The target was the bacterial S23 ribosomal protein.

Target sequence: MSKVERFEDLIAWQKARILTKDIYQVTQQGAFARDFGLSGQIQRAAVSIMSNIAEGFERSYLGEFHQFLSIAKSSCAELRSQLYIALDVGYLDKVKFNQLLNQAE

Starting minibinder sequence: MRRPTAAERIAELEARGARLRAEESGFTPEEERLLDAIDEVLEQHRREVEAGEPPVFIVLEAFGEIIEAARARRRQ

The two are predicted to dock like this:
Amino acid sequence: MSKVERFEDLIAWQKARILTKDIYQVTQQGAFARDFGLSGQIQRAAVSIMSNIAEGFERSYLGEFHQFLSIAKSSCAELRSQLYIALDVGYLDKVKFNQLLNQAE
Amino acid sequence: MRRPTAAERIAELEARGARLRAEESGFTPEEERLLDAIDEVLEQHRREVEAGEPPVFIVLEAFGEIIEAARARRRQ
Repeated sequence: MSKVERFEDLIAWQKARILTKDIYQVTQQGAFARDFGLSGQIQRAAVSIMSNIAEGFERSYLGEFHQFLSIAKSSCAELRSQLYIALDVGYLDKVKFNQLLNQAE
Repeated sequence: MRRPTAAERIAELEARGARLRAEESGFTPEEERLLDAIDEVLEQHRREVEAGEPPVFIVLEAFGEIIEAARARRRQ
């Protein structure tokens, strides 16, 4: 019997959920928390990955899921770009940067 | 190999889709749209990887899970 009946059952969604949680944790600490522009942008990118995976699952029978997964893909690229900014300005050390970059691949 | 390459993941997903088509007949129009959409996205990802664009493994994982969920639903 299949174990995937709801989008919450998707391992990909569960990984995106963990990534989003980790993004919120790092963006709520120190100087990163005070950079409202970048912290907000990176949080929105993480949420976009998570929500578009869920929407792609919900629309799988309507032939529309690829557009939502394409948006999730674009949001991953956006998040990865923003992680480099956070590294360069000193909000993330290299260990945390590499951890988050790996999760967003 | 500890982590498959994007090309290996795409090929594995193509094989999953092919098995779905081979194991079933009489697909509904909705199921045909799903299968066609999967093929289109996998082909586009293959072209992007061949052009050197970085892969997005979390999205490829979602495709695999959606294909497997579709297979499981048809078995029931």

All structures were computed rather than measured, so every effect on binding is a prediction.

## Round 1: V56A and F63L

Together, the binder swaps V56A and F63L greatly increased predicted affinity and were carried forward. In the binder's loop, Ala56 still touched target Lys73 but no longer reached Cys76. On helix 3, Leu63 met target Phe65 and Leu69, as phenylalanine had. Smaller side chains may have fitted more comfortably, although neither swap was tested alone.

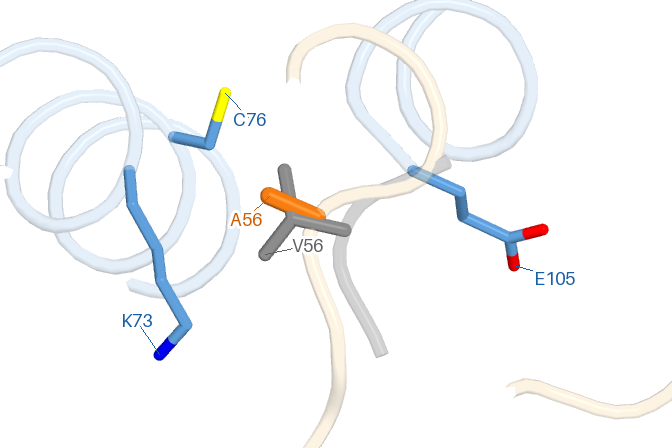
V56A is shown with the old side chain in gray, the new one in orange, and target Lys73, Cys76 and Glu105 in blue. Each close-up shows one of several predicted models, with close polar atoms joined by dashes; a bond that most other predictions lack is treated as absent in the text.

## Round 2: E40Y and A56W

With E40Y and A56W added to the best design so far, predicted affinity decreased sharply, and both were discarded. Binder Tyr40, on helix 2, lay against target His66, which glutamate had only grazed. Binder Trp56 extended beyond target Lys73 to Cys76, Ala77 and Arg80. The added contact brought no benefit, consistent with a preference for a small residue at position 56.

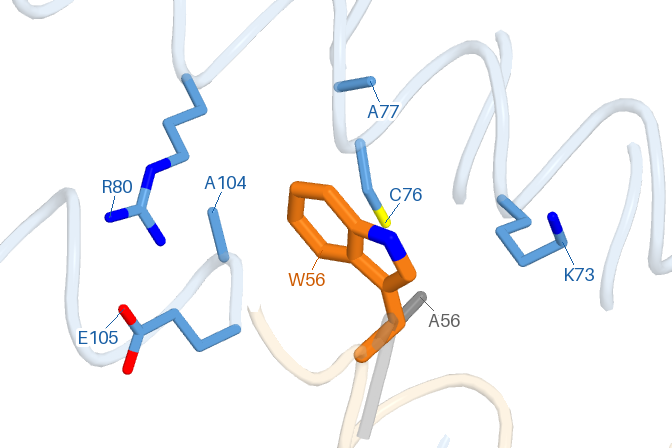
A56W is shown beside target Lys73, Cys76, Ala77 and Arg80.

## Round 3: E65Q and A69V

The helix 3 swaps E65Q and A69V caused a large decrease in predicted affinity and were dropped. Binder Gln65 preserved the hydrogen bonds to the backbone of target Ile11 and Ala12, and Val69 still touched target Val4, but binder Ile66 lost target Phe57. A neutral amide may accept those bonds less strongly than a carboxylate, or valine may have crowded the helix.

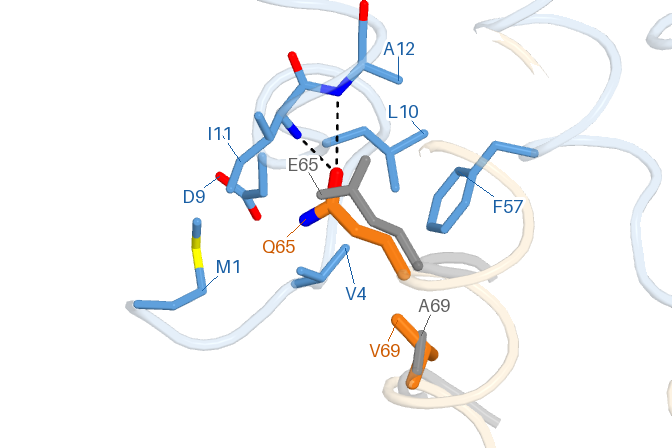
E65Q and A69V are shown with target Val4, Leu10, Ile11, Ala12 and Phe57.

## Round 4: A62Y and L63A

Combining A62Y with L63A decreased predicted affinity, so neither was kept. On helix 3, Tyr62 replaced a marginal contact, spreading across target residues including Leu10, Ile53 and Phe65 and hydrogen bonding to the Ile53 and Phe57 backbone. Binder Ala63 lost target Phe65 and Leu69. That hydrophobic loss, or strain from accommodating tyrosine, may have outweighed the gains.

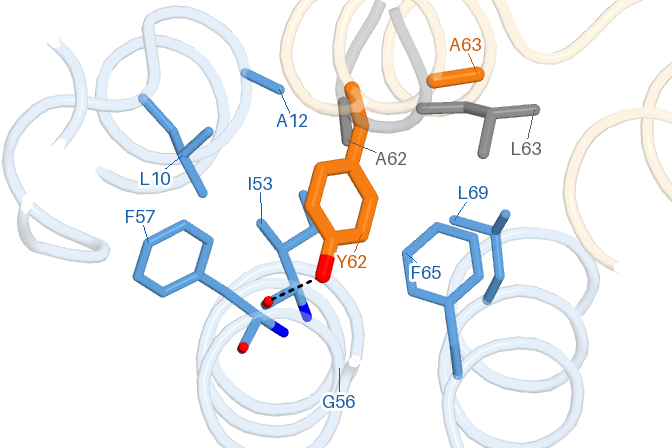
A62Y and L63A appear with target Leu10, Ile53, Phe57, Phe65 and Leu69.

## Round 5: E48Y and I66V

E48Y and I66V lowered predicted affinity and were set aside. On helix 2, Tyr48 still lay against target Lys73 but lacked the charge for glutamate's salt bridge, and binder His45 lost that lysine. On helix 3, Val66 touched target Phe65 instead of Phe57. Losing the charge pair plausibly contributed.

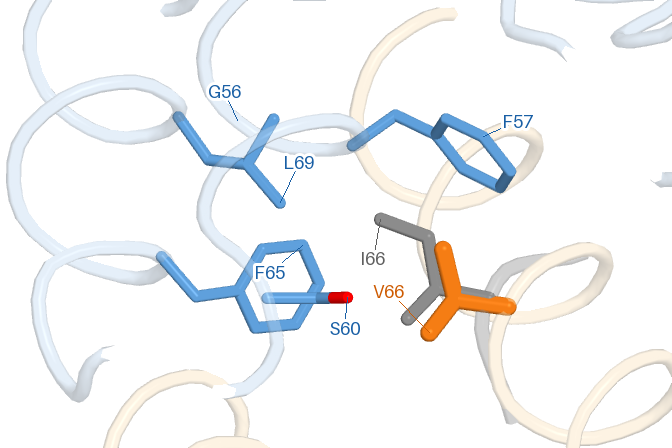
I66V is shown near target Phe57, Phe65 and Leu69.

## Round 6: V41L and E65D

After V41L and E65D, predicted affinity decreased, leaving the best design so far unchanged. Leu41, on helix 2, reached target Leu69 as well as His66. Binder Asp65 retained glutamate's hydrogen bonds, but packing was lost between binder Glu61 and target Lys15, and between binder Ile66 and target Phe57. The shorter acid may have shifted helix 3.

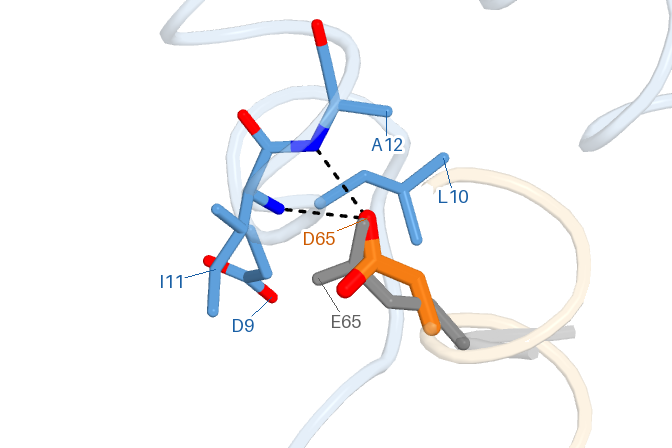
E65D is shown beside target Asp9, Leu10, Ile11 and Ala12.

## Round 7: R3Q and E68L

The pair R3Q and E68L reduced predicted affinity and was not retained. In the binder's N-terminal loop, neutral Gln3 gave up arginine's salt bridge to target Glu105. Position 68, on helix 3, had no lasting target contact before or after. Either the missing bridge or an exposed leucine could have been responsible.

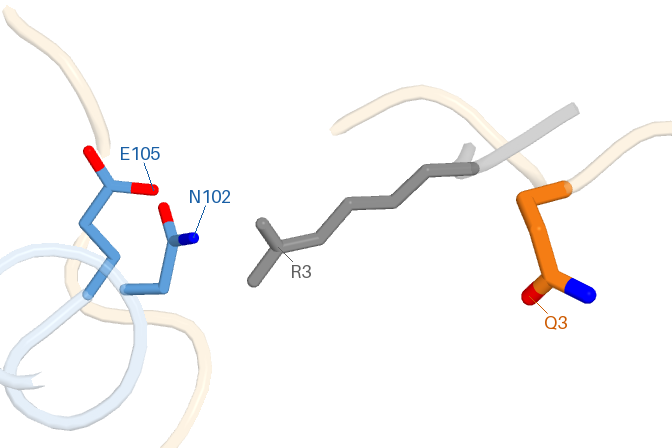
R3Q appears with target Asn102 and Glu105.

## Round 8: I58Q and L63M

I58Q and L63M, both on helix 3, decreased predicted affinity steeply and were discarded. Binder Gln58 kept the backbone hydrogen bond to target Glu105 and added one to the Gln103 backbone, but lost isoleucine's packing against target Ala12, Lys15 and Ala16. Binder Met63 held target Phe65 but not Leu69. The polar bond probably could not replace the nonpolar contact.

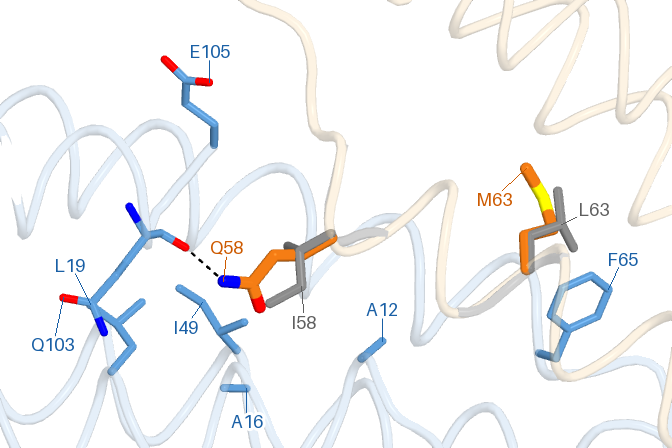
I58Q and L63M are shown with target Ala12, Ala16, Phe65, Gln103 and Glu105.

## Round 9: Q44E and E48D

On helix 2, Q44E and E48D produced a large increase in predicted affinity and joined the best design so far. Whereas binder Gln44 had no stable partner, Glu44 hydrogen bonded to target His66 and Ser70. Binder Asp48 stopped packing against target Lys73 but kept the salt bridge. The new carboxylate's bonds offered a likely explanation, though the swaps were not separated.

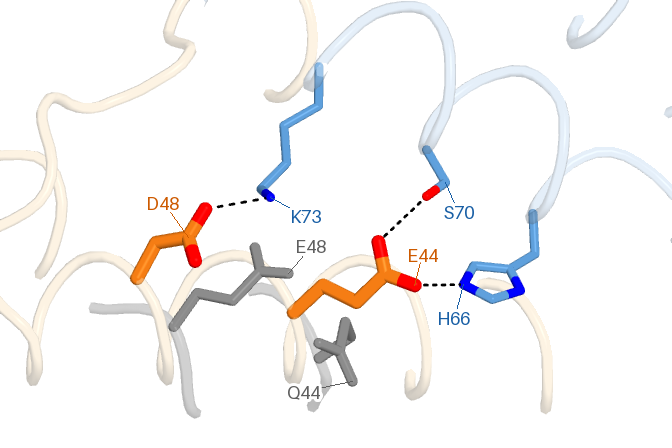
Q44E and E48D are shown beside target His66, Ser70 and Lys73.

## Round 10: E40P and V59A

When E40P and V59A were introduced, predicted affinity decreased, and both were dropped. Binder Pro40 touched target His66 without glutamate's hydrogen bond. On helix 3, Ala59 merely brushed target Leu69, where valine had nestled among Leu69, Ala72 and Lys73. Lost packing and proline's tendency to disrupt helices may both have mattered.

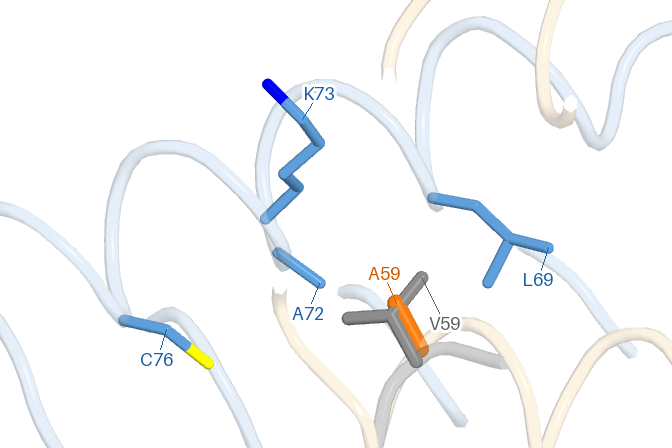
V59A appears with target Leu69, Ala72 and Lys73.

## Round 11: R3E and A37I

R3E with A37I strongly decreased predicted affinity, and neither was retained. Charge reversal at binder position 3 removed the salt bridge to target Glu105. On helix 2, Ile37 reached past target Phe65 to Gly63 and His66, while binder Glu30 and Arg33 lost target Leu62. The bulkier residue may have displaced that stretch of helix.

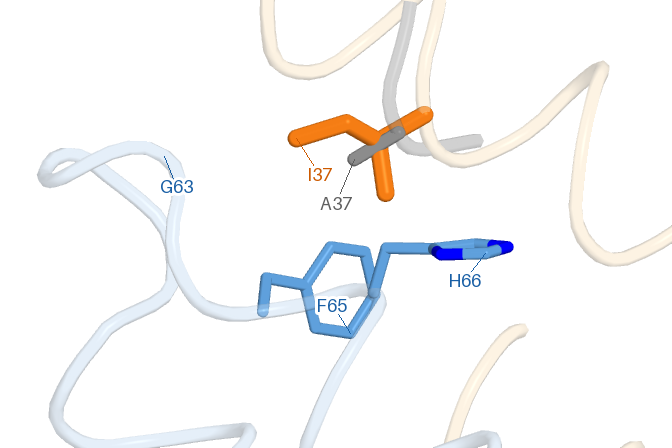
A37I is shown with target Gly63, Phe65 and His66.

## Round 12: L34N and P55V

With L34N and P55V, predicted affinity increased, and both were carried forward. Asn34, on helix 2, kept leucine's contact with target Phe65 and added a hydrogen bond to the Ser60 backbone. Binder loop position 55 hardly met the target as either residue. The added bond was a plausible, but not isolated, source of the gain.

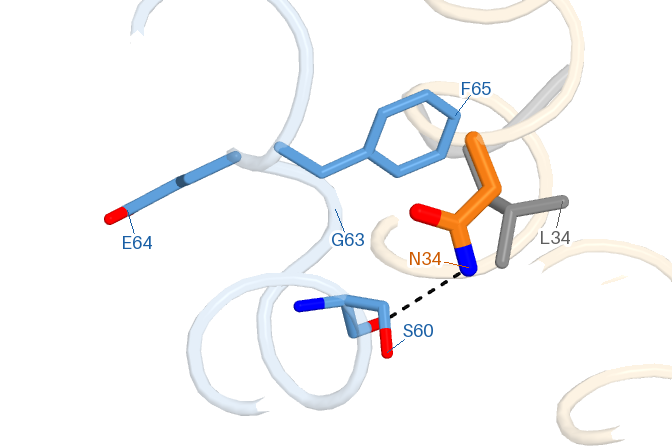
L34N is shown near target Ser60, Gly63 and Phe65.

## Round 13: I38Y and Q76R

I38Y and Q76R left predicted affinity essentially unchanged and were not adopted. Tyr38, on helix 2, only skimmed target Phe65, like isoleucine before it. At the binder's C-terminus, Arg76 lost a faint contact with target Lys3. Both positions appeared peripheral.

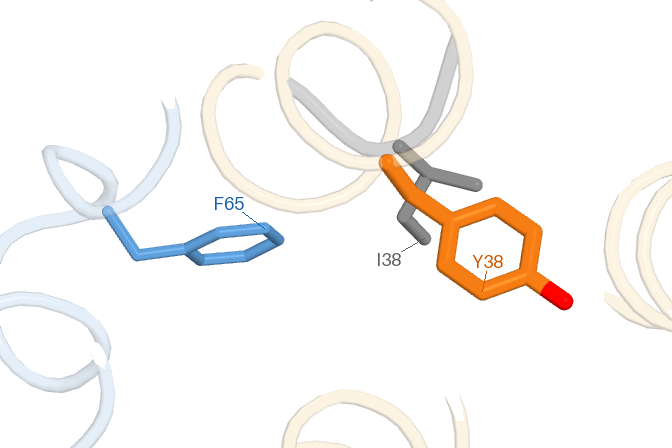
I38Y is shown beside target Phe65.

## Round 14: H45A and D48E

The helix 2 swaps H45A and D48E led to a large decrease in predicted affinity and were rejected. Binder Ala45 lost histidine's contact with target Lys73, while Glu48 kept the salt bridge and regained packing there. The histidine ring may have supported the lysine, but a preference for aspartate at position 48 would also fit round 9.

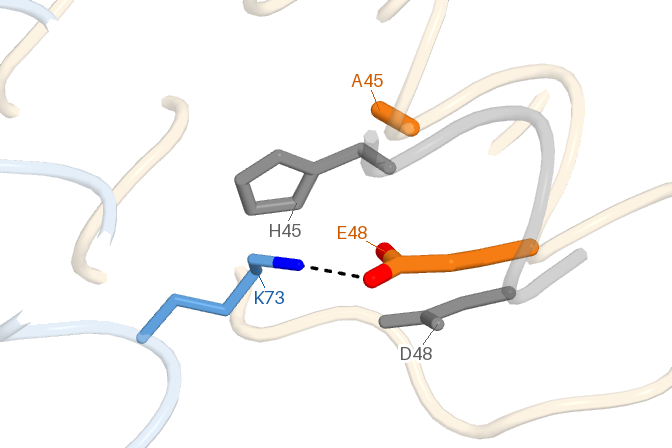
H45A and D48E appear with target Lys73.

## Round 15: A69K and Q76N

Following A69K and Q76N, predicted affinity fell sharply, and neither was kept. Binder Lys69 met target Phe57 instead of Val4, and binder Ala62 and Ile66 lost target Ile53 and Leu69, respectively. Binder Asn76 only grazed target Met1 in place of Lys3. As in round 3, position 69 may have had little room beyond alanine.

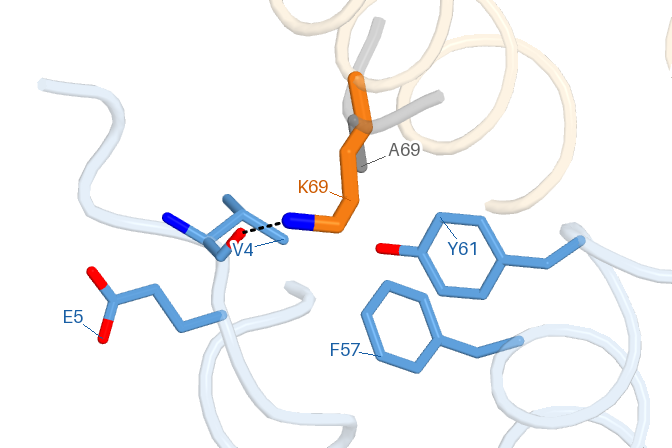
A69K is shown with target Val4, Phe57 and Tyr61.

## Round 16: P54D and R73V

P54D and R73V greatly decreased predicted affinity and were discarded. In the binder's loop, Asp54 replaced proline's packing against target Arg80 with a salt bridge. On helix 3, Val73 lost arginine's contact with target Tyr61. The bridge may not have offset a more flexible loop and the uncovered tyrosine.

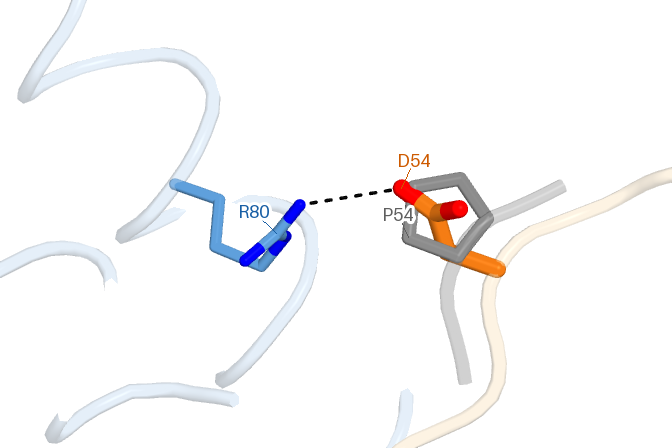
P54D is shown beside target Arg80.

## Final design and target preferences

The best design overall came from round 12 and carried L34N, Q44E, E48D, P55V, V56A and F63L. Its predicted affinity was far above that of the start, and its interface was modelled with confidence.

Final sequence: MRRPTAAERIAELEARGARLRAEESGFTPEEERNLDAIDEVLEEHRRDVEAGEPVAFIVLEALGEIIEAARARRRQ

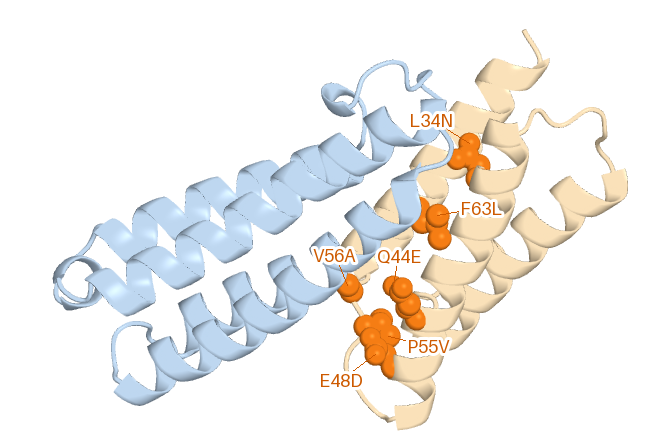
The final complex is shown with the target in pale blue, the binder in pale orange, and side chains differing from the start as orange spheres.

Because swaps came in pairs, single-position preferences remained inferences. On binder helix 3, the predictions favored aliphatic side chains: Ile58 against target Ala12 and Ala16, and Val59, Leu63 and Ile66 across target Phe57, Phe65, Leu69 and Ala72. Around them, they favored polar partners: Asn34 and Glu65 for the target backbone, Glu44 for target His66 and Ser70, and His45 with Asp48 for target Lys73.

The predictions also favored keeping binder positions 37, 56, 62 and 69 small and retaining Pro54, Arg73 and Arg3, although the Arg3 salt bridge was absent from the final model. They disfavored proline within helix 2, trimming the hydrophobic side chains of helix 3 or making them polar, and adding bulk simply to enlarge the contact surface.